A nanobody against nitrogen regulatory protein P-II

The target was nitrogen regulatory protein P-II from Syntrophus: MMKMLMIVYAETVDQDVMAALAQVDIKKFIKMERVMGRSPEIENMAQEGSIYWTEKYILLMLAVKDEEVQNVTDMFRKLKKEHPVKGGYHVFVVPMEQLL

The starting nanobody, numbered sequentially along its chain, was: QVQLQESGGGSVQAGGSLRLSCVASGSTGIFIIMDWYRQAPGKQRELVAGILYSGIAHYGDFVKGRFTISRDNAKNTVYLQMDSLKPEDTAVYYCAAIRTSRGSPFDFYWGHGTQVTVSS

Predicted complex (target, then binder):
Amino acid sequence: MMKMLMIVYAETVDQDVMAALAQVDIKKFIKMERVMGRSPEIENMAQEGSIYWTEKYILLMLAVKDEEVQNVTDMFRKLKKEHPVKGGYHVFVVPMEQLL
Amino acid sequence: QVQLQESGGGSVQAGGSLRLSCVASGSTGIFIIMDWYRQAPGKQRELVAGILYSGIAHYGDFVKGRFTISRDNAKNTVYLQMDSLKPEDTAVYYCAAIRTSRGSPFDFYWGHGTQVTVSS
């Protein structure tokens, strides 16, 4: 059974995220670049009027098997704890059914 | 089996410098994070600096620009350049690393430590 992981992070750590994911058997993902977002973490650090451009986000959509969900989410928990970045790391686990 | 080996510790006068090195061996994965921790007698172990595979670094607040972490991914080696040393920097310094590999999602490794002593 599959889950959809939606993962948002600052583009500054994209190389590290890609390197880590290469070690996990993930074969398919969609990467959206230059995604704009707003969060409490950004509001504490951004000047008013520039919040949309103070941090460029990447959104990953990954279809992963149930048994791999913990491995991927644990990776991001460790990154968030040891190497926090502006805007943080945001991971959502979504039930999915792929019809096509 | 992964092993971490620190070197470069020793004694120095206040205001002096030391450069620590840590070599990781026995890996088939990548070290996504490599860190330096320290522990003084009677105190808790604390993060000194950490560095991501890409070279993005962060530092404990007490460092205040005095230390620089770097890594050489080809040699699986992390370095800590320690300048303007103070007596309060006296501690055992530990290398730590987080490896990511196929079939082993996140493994954490500690080195044995190297003593740094800063005299007044």

None of these binders was made or assayed; all structures and binding effects are computed predictions.

When P105A was put into the starting binder, which served as the first template, predicted affinity for the target fell. The CDR3 proline had rested against N71, in a helix of the target. Alanine offers less surface and leaves the backbone freer, but the variant could not be placed reliably on the target, so the cause of the loss remained open. The template was unchanged.

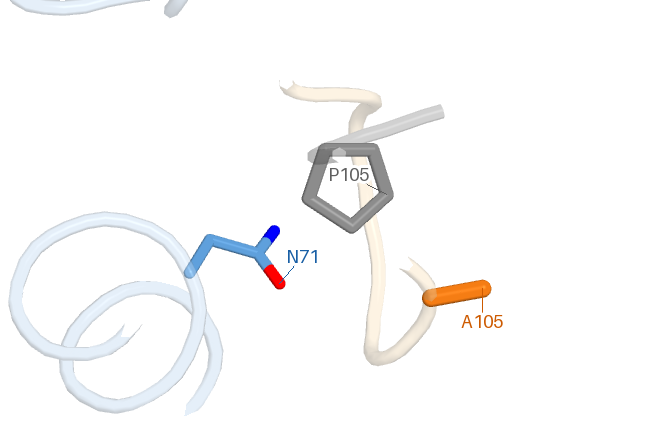
P105A beside target N71, with the variant laid onto the template's pose, the old side chain in gray, the new one in orange and target residues in blue. Here and below, any dashes link polar atoms that lie close in one sampled model; the text follows the consensus of the predictions, so the two can differ.

With G50E+I51V+S54D in CDR2, the binder was predicted to bind less readily, and the edits were dropped. G50 and I51 had only grazed target H83, whereas S54 had lain against target Q15 and formed hydrogen bonds to D16 through both backbone and side chain. No dependable pose emerged. Charge repulsion is a plausible explanation, since the edits put one carboxylate beside target D16 and another near target E82, though their effects could not be separated.

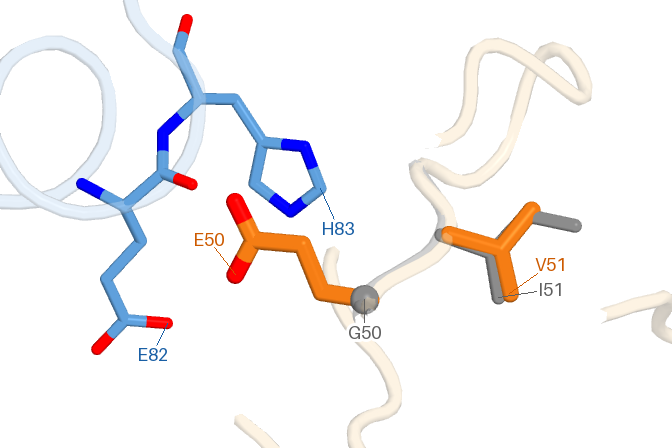
G50E and I51V near target E82 and H83, with the variant laid onto the template's pose.

I51V+Y53D made the binder stick less tightly in the prediction, and it too was set aside. Y53 in CDR2 had covered target A19 with its ring while its backbone bonded to target D16. The variant's position was uncertain, but aspartate would exchange that broad surface for a negative charge near another acid. I51V, which trimmed a side chain at the margin of target H83, may also have contributed.

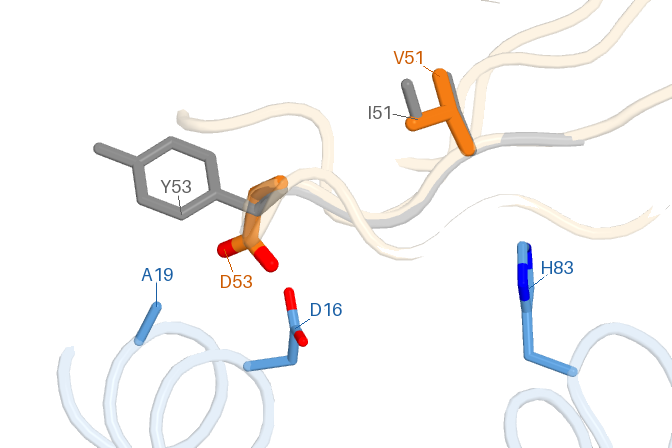
Y53D and I51V near target D16, A19 and H83, with the variant laid onto the template's pose.

For the modelled complex, G29Y+I98H was an affinity-reducing change and was not kept. G29 in CDR1 had just reached target Q23, and I98 in CDR3 had leaned on target K78. The long hydrocarbon stem of lysine makes a good partner for isoleucine and perhaps a poorer one for polar histidine, while tyrosine needs much more room than glycine. Without a reliable pose, neither explanation could be checked.

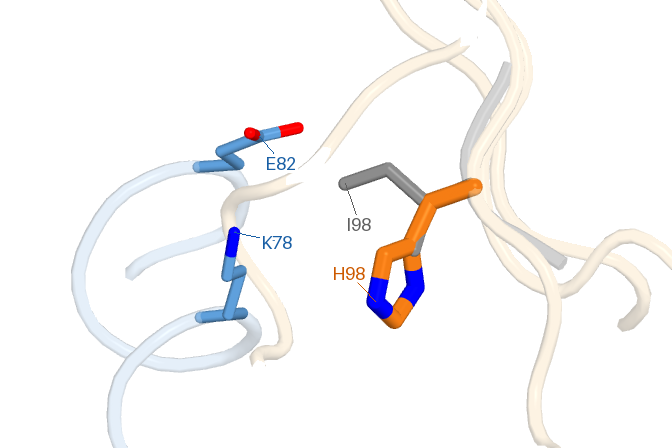
I98H near target K78 and E82, with the variant laid onto the template's pose.

When T100V was introduced, predicted affinity held about level. T100 in CDR3 had sat against target Q23. Valine has nearly the same shape, with a methyl in place of the hydroxyl, so the result suggested that the hydroxyl contributed little. The variant's pose was uncertain, however, and the template retained its threonine.

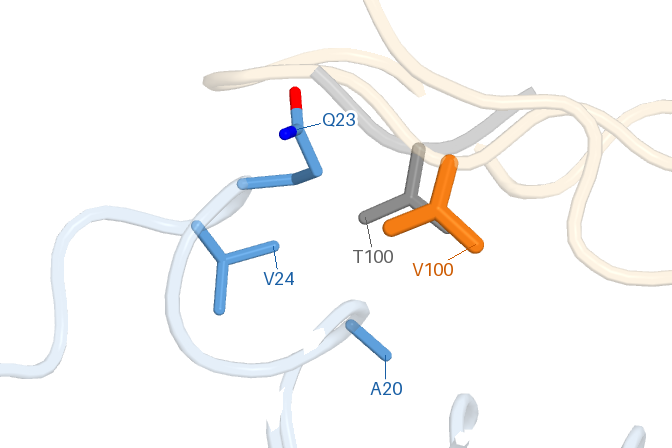
T100V beside target A20, Q23 and V24.

Carrying A57P+T100V+F108Y, the binder was predicted to bind far more readily, and this design became the template. V100 now nestled against target A20 and M75, a nonpolar patch suited to valine, and its backbone formed a hydrogen bond to target Q23. In CDR3, F108 had scarcely reached target E82, but tyrosine, with its added hydroxyl, made a hydrogen bond to it. In CDR2, A57 had made no lasting contact, and P57 brushed target H83.

CDR1 shifted as well: I30 gained a backbone hydrogen bond to target Q23, and I32 moved from target D16 toward A19 and Q23. Binder I33 lost its contact with target H83, as did binder Y53 with target A19. Because T100V alone had been neutral, the gain presumably required one or both of the other edits, possibly in cooperation with the valine.

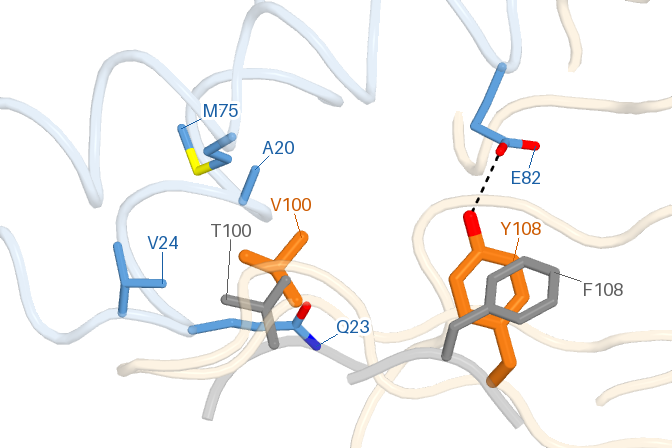
T100V and F108Y among target A20, Q23, V24, M75 and E82.

R102N loosened the binder's predicted hold on the target, and arginine was retained. In the template, this CDR3 residue had formed a hydrogen bond to the backbone of target V24; asparagine merely rested against V24. The backbone bond from binder G103 to target N71 also disappeared, among other small shifts. The shorter, neutral side chain probably lacked the reach of arginine, which in the starting design had formed a salt bridge with nearby target D25.

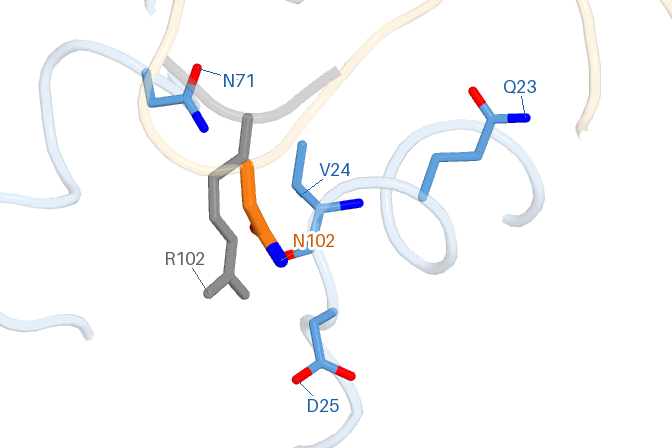
R102N near target Q23, V24, D25 and N71.

S101G was computed to be an affinity-reducing change and was likewise discarded. The serine had made only glancing contact with target Q23, V24 and N71, and glycine made no steady contact. The larger effects lay along the rest of CDR3, where R102 lost its bond to the backbone of target V24, G103 its bond to target N71, and F106 its contact with target E82. New contacts between binder Y108 and target K78 did not compensate. Serine may therefore have helped to hold its neighbors in position.

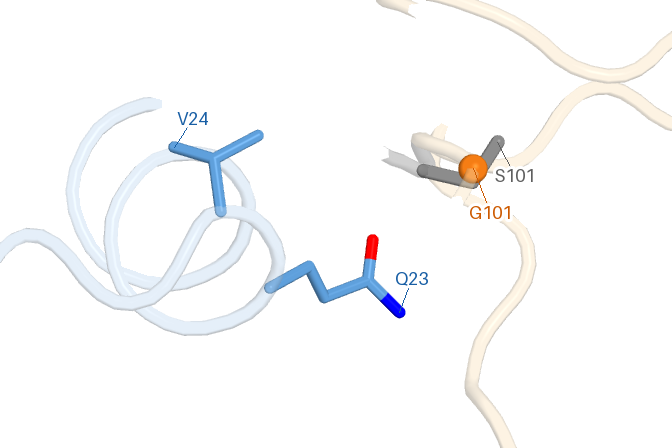
S101G beside target Q23 and V24.

When L52S+R102T was put into the template, predicted affinity fell, and the pair was not adopted. L52 in CDR2 had lain against target D16 and H83. Serine still touched H83 and gained a hydrogen bond to D16, while T102 bonded to the backbone of target Q23 instead of V24. CDR1 contacts were reshuffled, and binder I30 lost its backbone bond to target Q23. New hydrogen bonds evidently did not guarantee a better interface. Lost leucine bulk, lost arginine reach or both could have been responsible, the latter in keeping with R102N.

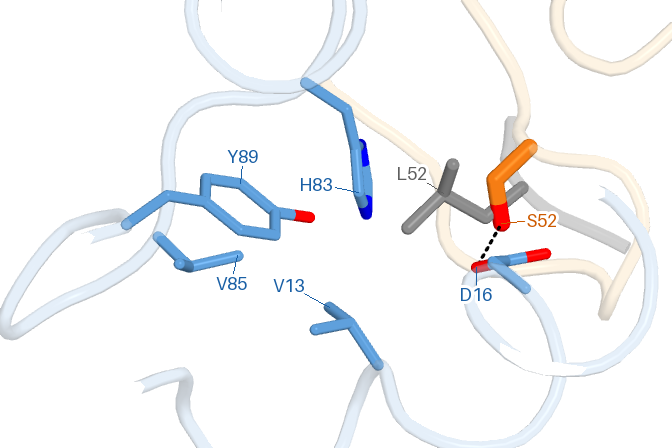
L52S among target V13, D16, H83, V85 and Y89.

With S104G+P105G in CDR3, the binder was predicted to bind more readily, and the design became the new template. S104 had had no steady partner, whereas G104 formed a backbone-to-backbone hydrogen bond with target M75. P105, which by then lay against target D74 and K78, gave way to a glycine with no lasting contact. Binder V100 gained contact with target Q23, and binder I32 returned to target D16 from A19, A20 and Q23.

Glycine permits backbone angles that other residues resist, so the pair may have let the loop settle closer to the target helix. That would be consistent with the earlier result for P105A, which removed the ring without granting the same freedom, although the templates differed and neither glycine was tried alone.

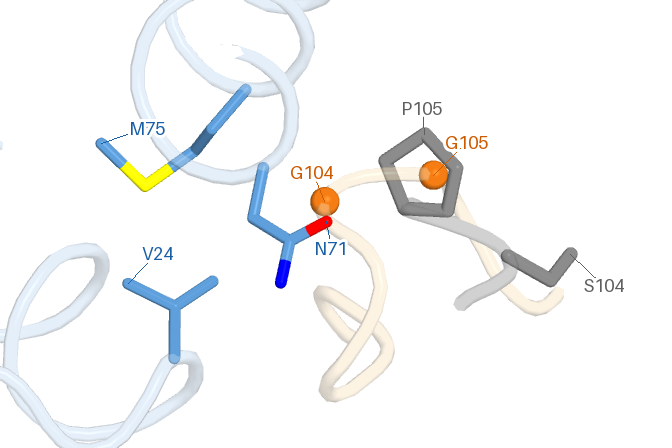
S104G and P105G near target V24, N71 and M75, with the old binder laid onto the new pose.

P57T+H58F made the binder stick far less tightly in the model, and the template stood. In CDR2, P57 had lightly touched target H83, and H58 had rested on target H83 and P84. The variant had no trustworthy pose. Threonine removed the backbone restraint of proline, and phenylalanine replaced a polar ring with a larger one unable to form ordinary hydrogen bonds; either might have unsettled this part of the interface.

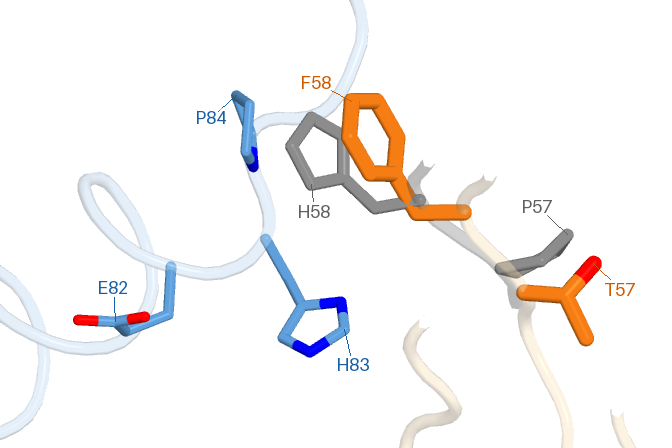
H58F and P57T near target E82, H83 and P84.

For the predicted complex, H58Q was an affinity-enhancing change, and it was carried into the template. Glutamine stayed against target H83, gave up the contact with P84 and formed a hydrogen bond to the backbone of target E82. Binder Y108 also closed against E82, while binder G50 lost a backbone bond to target H83. A flexible amide seemed well suited to reaching the backbone at the end of the target helix, something phenylalanine could not have done in the same way.

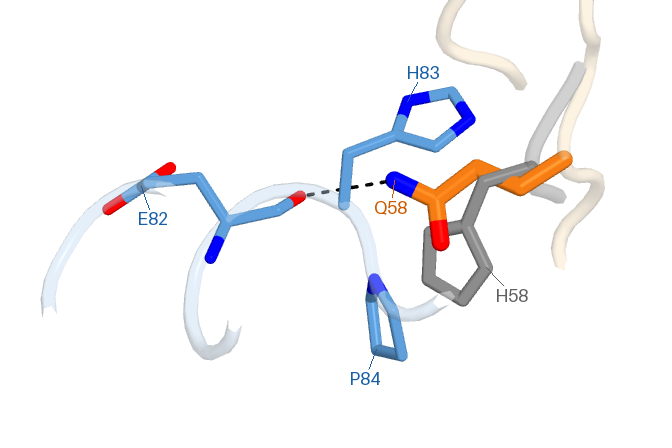
H58Q beside target E82, H83 and P84.

When I30N+L52H+Y108H was introduced, predicted affinity fell sharply, and the edits were rejected. They touched all three loops: I30 had bonded through its backbone to target Q23, L52 had lain against target D16 and H83, and Y108 had both pressed against and bonded to target E82. No reliable pose was found. Histidine may have been too polar for the leucine's site or too short to replace the tyrosine, but no single edit could be blamed.

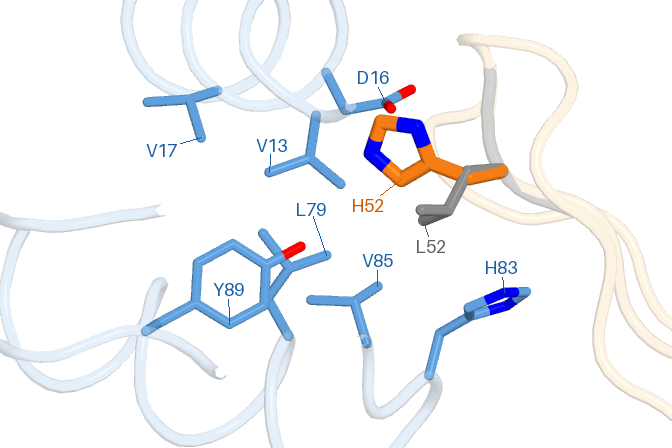
L52H among target V13, D16, V17, L79, H83, V85 and Y89, with the variant laid onto the template's pose.

Bearing G29S+F106L, the binder was expected to bind much as before, so the template stayed. Neither glycine nor serine at binder position 29 made steady contact. F106 in CDR3 had spanned target K78, L79 and E82; leucine kept K78 and E82, and binder I32 took up contact with L79. A smaller nonpolar side chain apparently sufficed here, perhaps because the CDR1 residue covered the vacated surface.

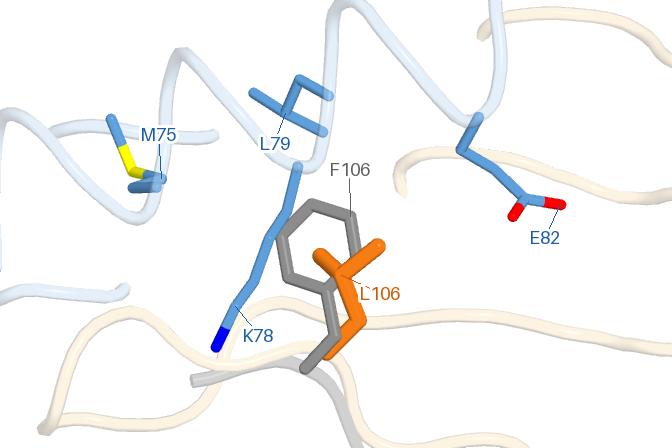
F106L near target M75, K78, L79 and E82.

I51F+Y108L greatly weakened the binder's predicted grip and was not retained. I51 had been at the fringe of target H83, and the larger phenylalanine might have distorted CDR2. Leucine at 108 could not supply the tyrosine's hydrogen bond to target E82. Both designs that replaced Y108 fared far worse, which suggested that the bond mattered, though both carried other edits and neither gave a dependable pose.

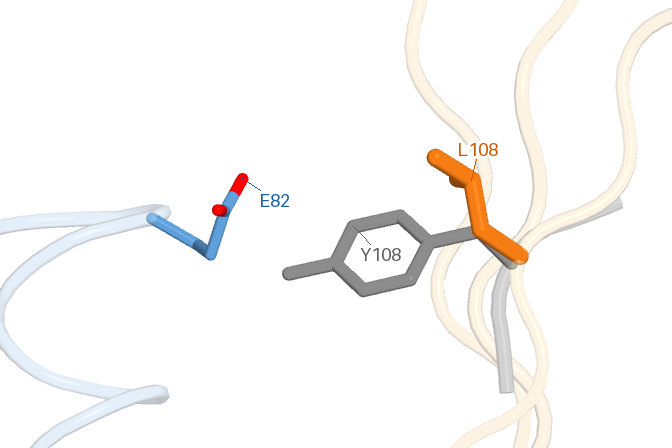
Y108L beside target E82, with the variant laid onto the template's pose.

I56V was an affinity-neutral change in the modelled complex and was not carried forward. The shorter CDR2 side chain lost contact with target T12 and V13 but kept its backbone hydrogen bond to target H83. The backbone bonds from binder I30 and V100 to target Q23 also vanished. The contacts did not explain why these losses cost so little.

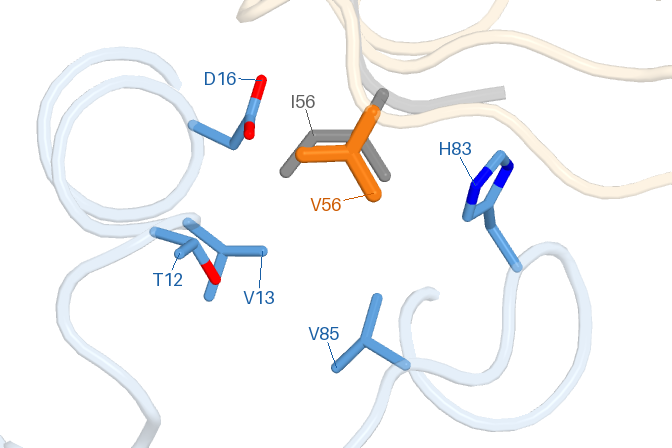
I56V near target T12, V13, D16, H83 and V85.

The best design overall carried A57P+H58Q+T100V+S104G+P105G+F108Y. It had a confidently modelled interface and was predicted to bind far better than the starting nanobody.

Its sequence was: QVQLQESGGGSVQAGGSLRLSCVASGSTGIFIIMDWYRQAPGKQRELVAGILYSGIPQYGDFVKGRFTISRDNAKNTVYLQMDSLKPEDTAVYYCAAIRVSRGGGFDYYWGHGTQVTVSS

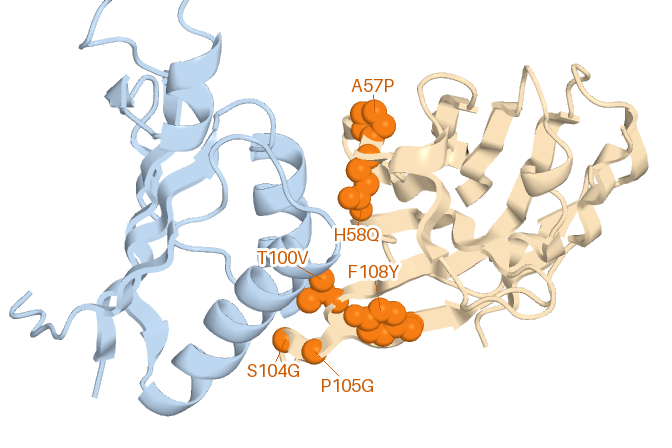
The whole final complex, with the target in pale blue, the binder in pale orange and the side chains that differ from the start as orange spheres.

The predictions favored a binder that combined nonpolar cover of the target's helices with well-placed hydrogen bonds. Around target Q15 and D16, this meant CDR2 with leucine at 52, tyrosine at 53 and serine at 54, supported by I32 in CDR1. Around target E82 and H83, it meant glutamine at binder position 58, tyrosine at 108 and nonpolar side chains at 33 and 56. In CDR3, the favored arrangement set valine at 100 against target Q23 and M75, a long, basic arginine at 102 toward target V24 and D25, and phenylalanine or leucine at 106 against target K78. Serine was preferred at 101, and a pair of glycines at 104 and 105.

The predictions disfavored shortening R102 and putting glycine at 101. Less certainly, since these edits came in groups, they argued against acidic residues in CDR2 near target D16 and E82, polar replacements for L52, phenylalanine at 51 or 58, and losing the tyrosine that bonded to target E82.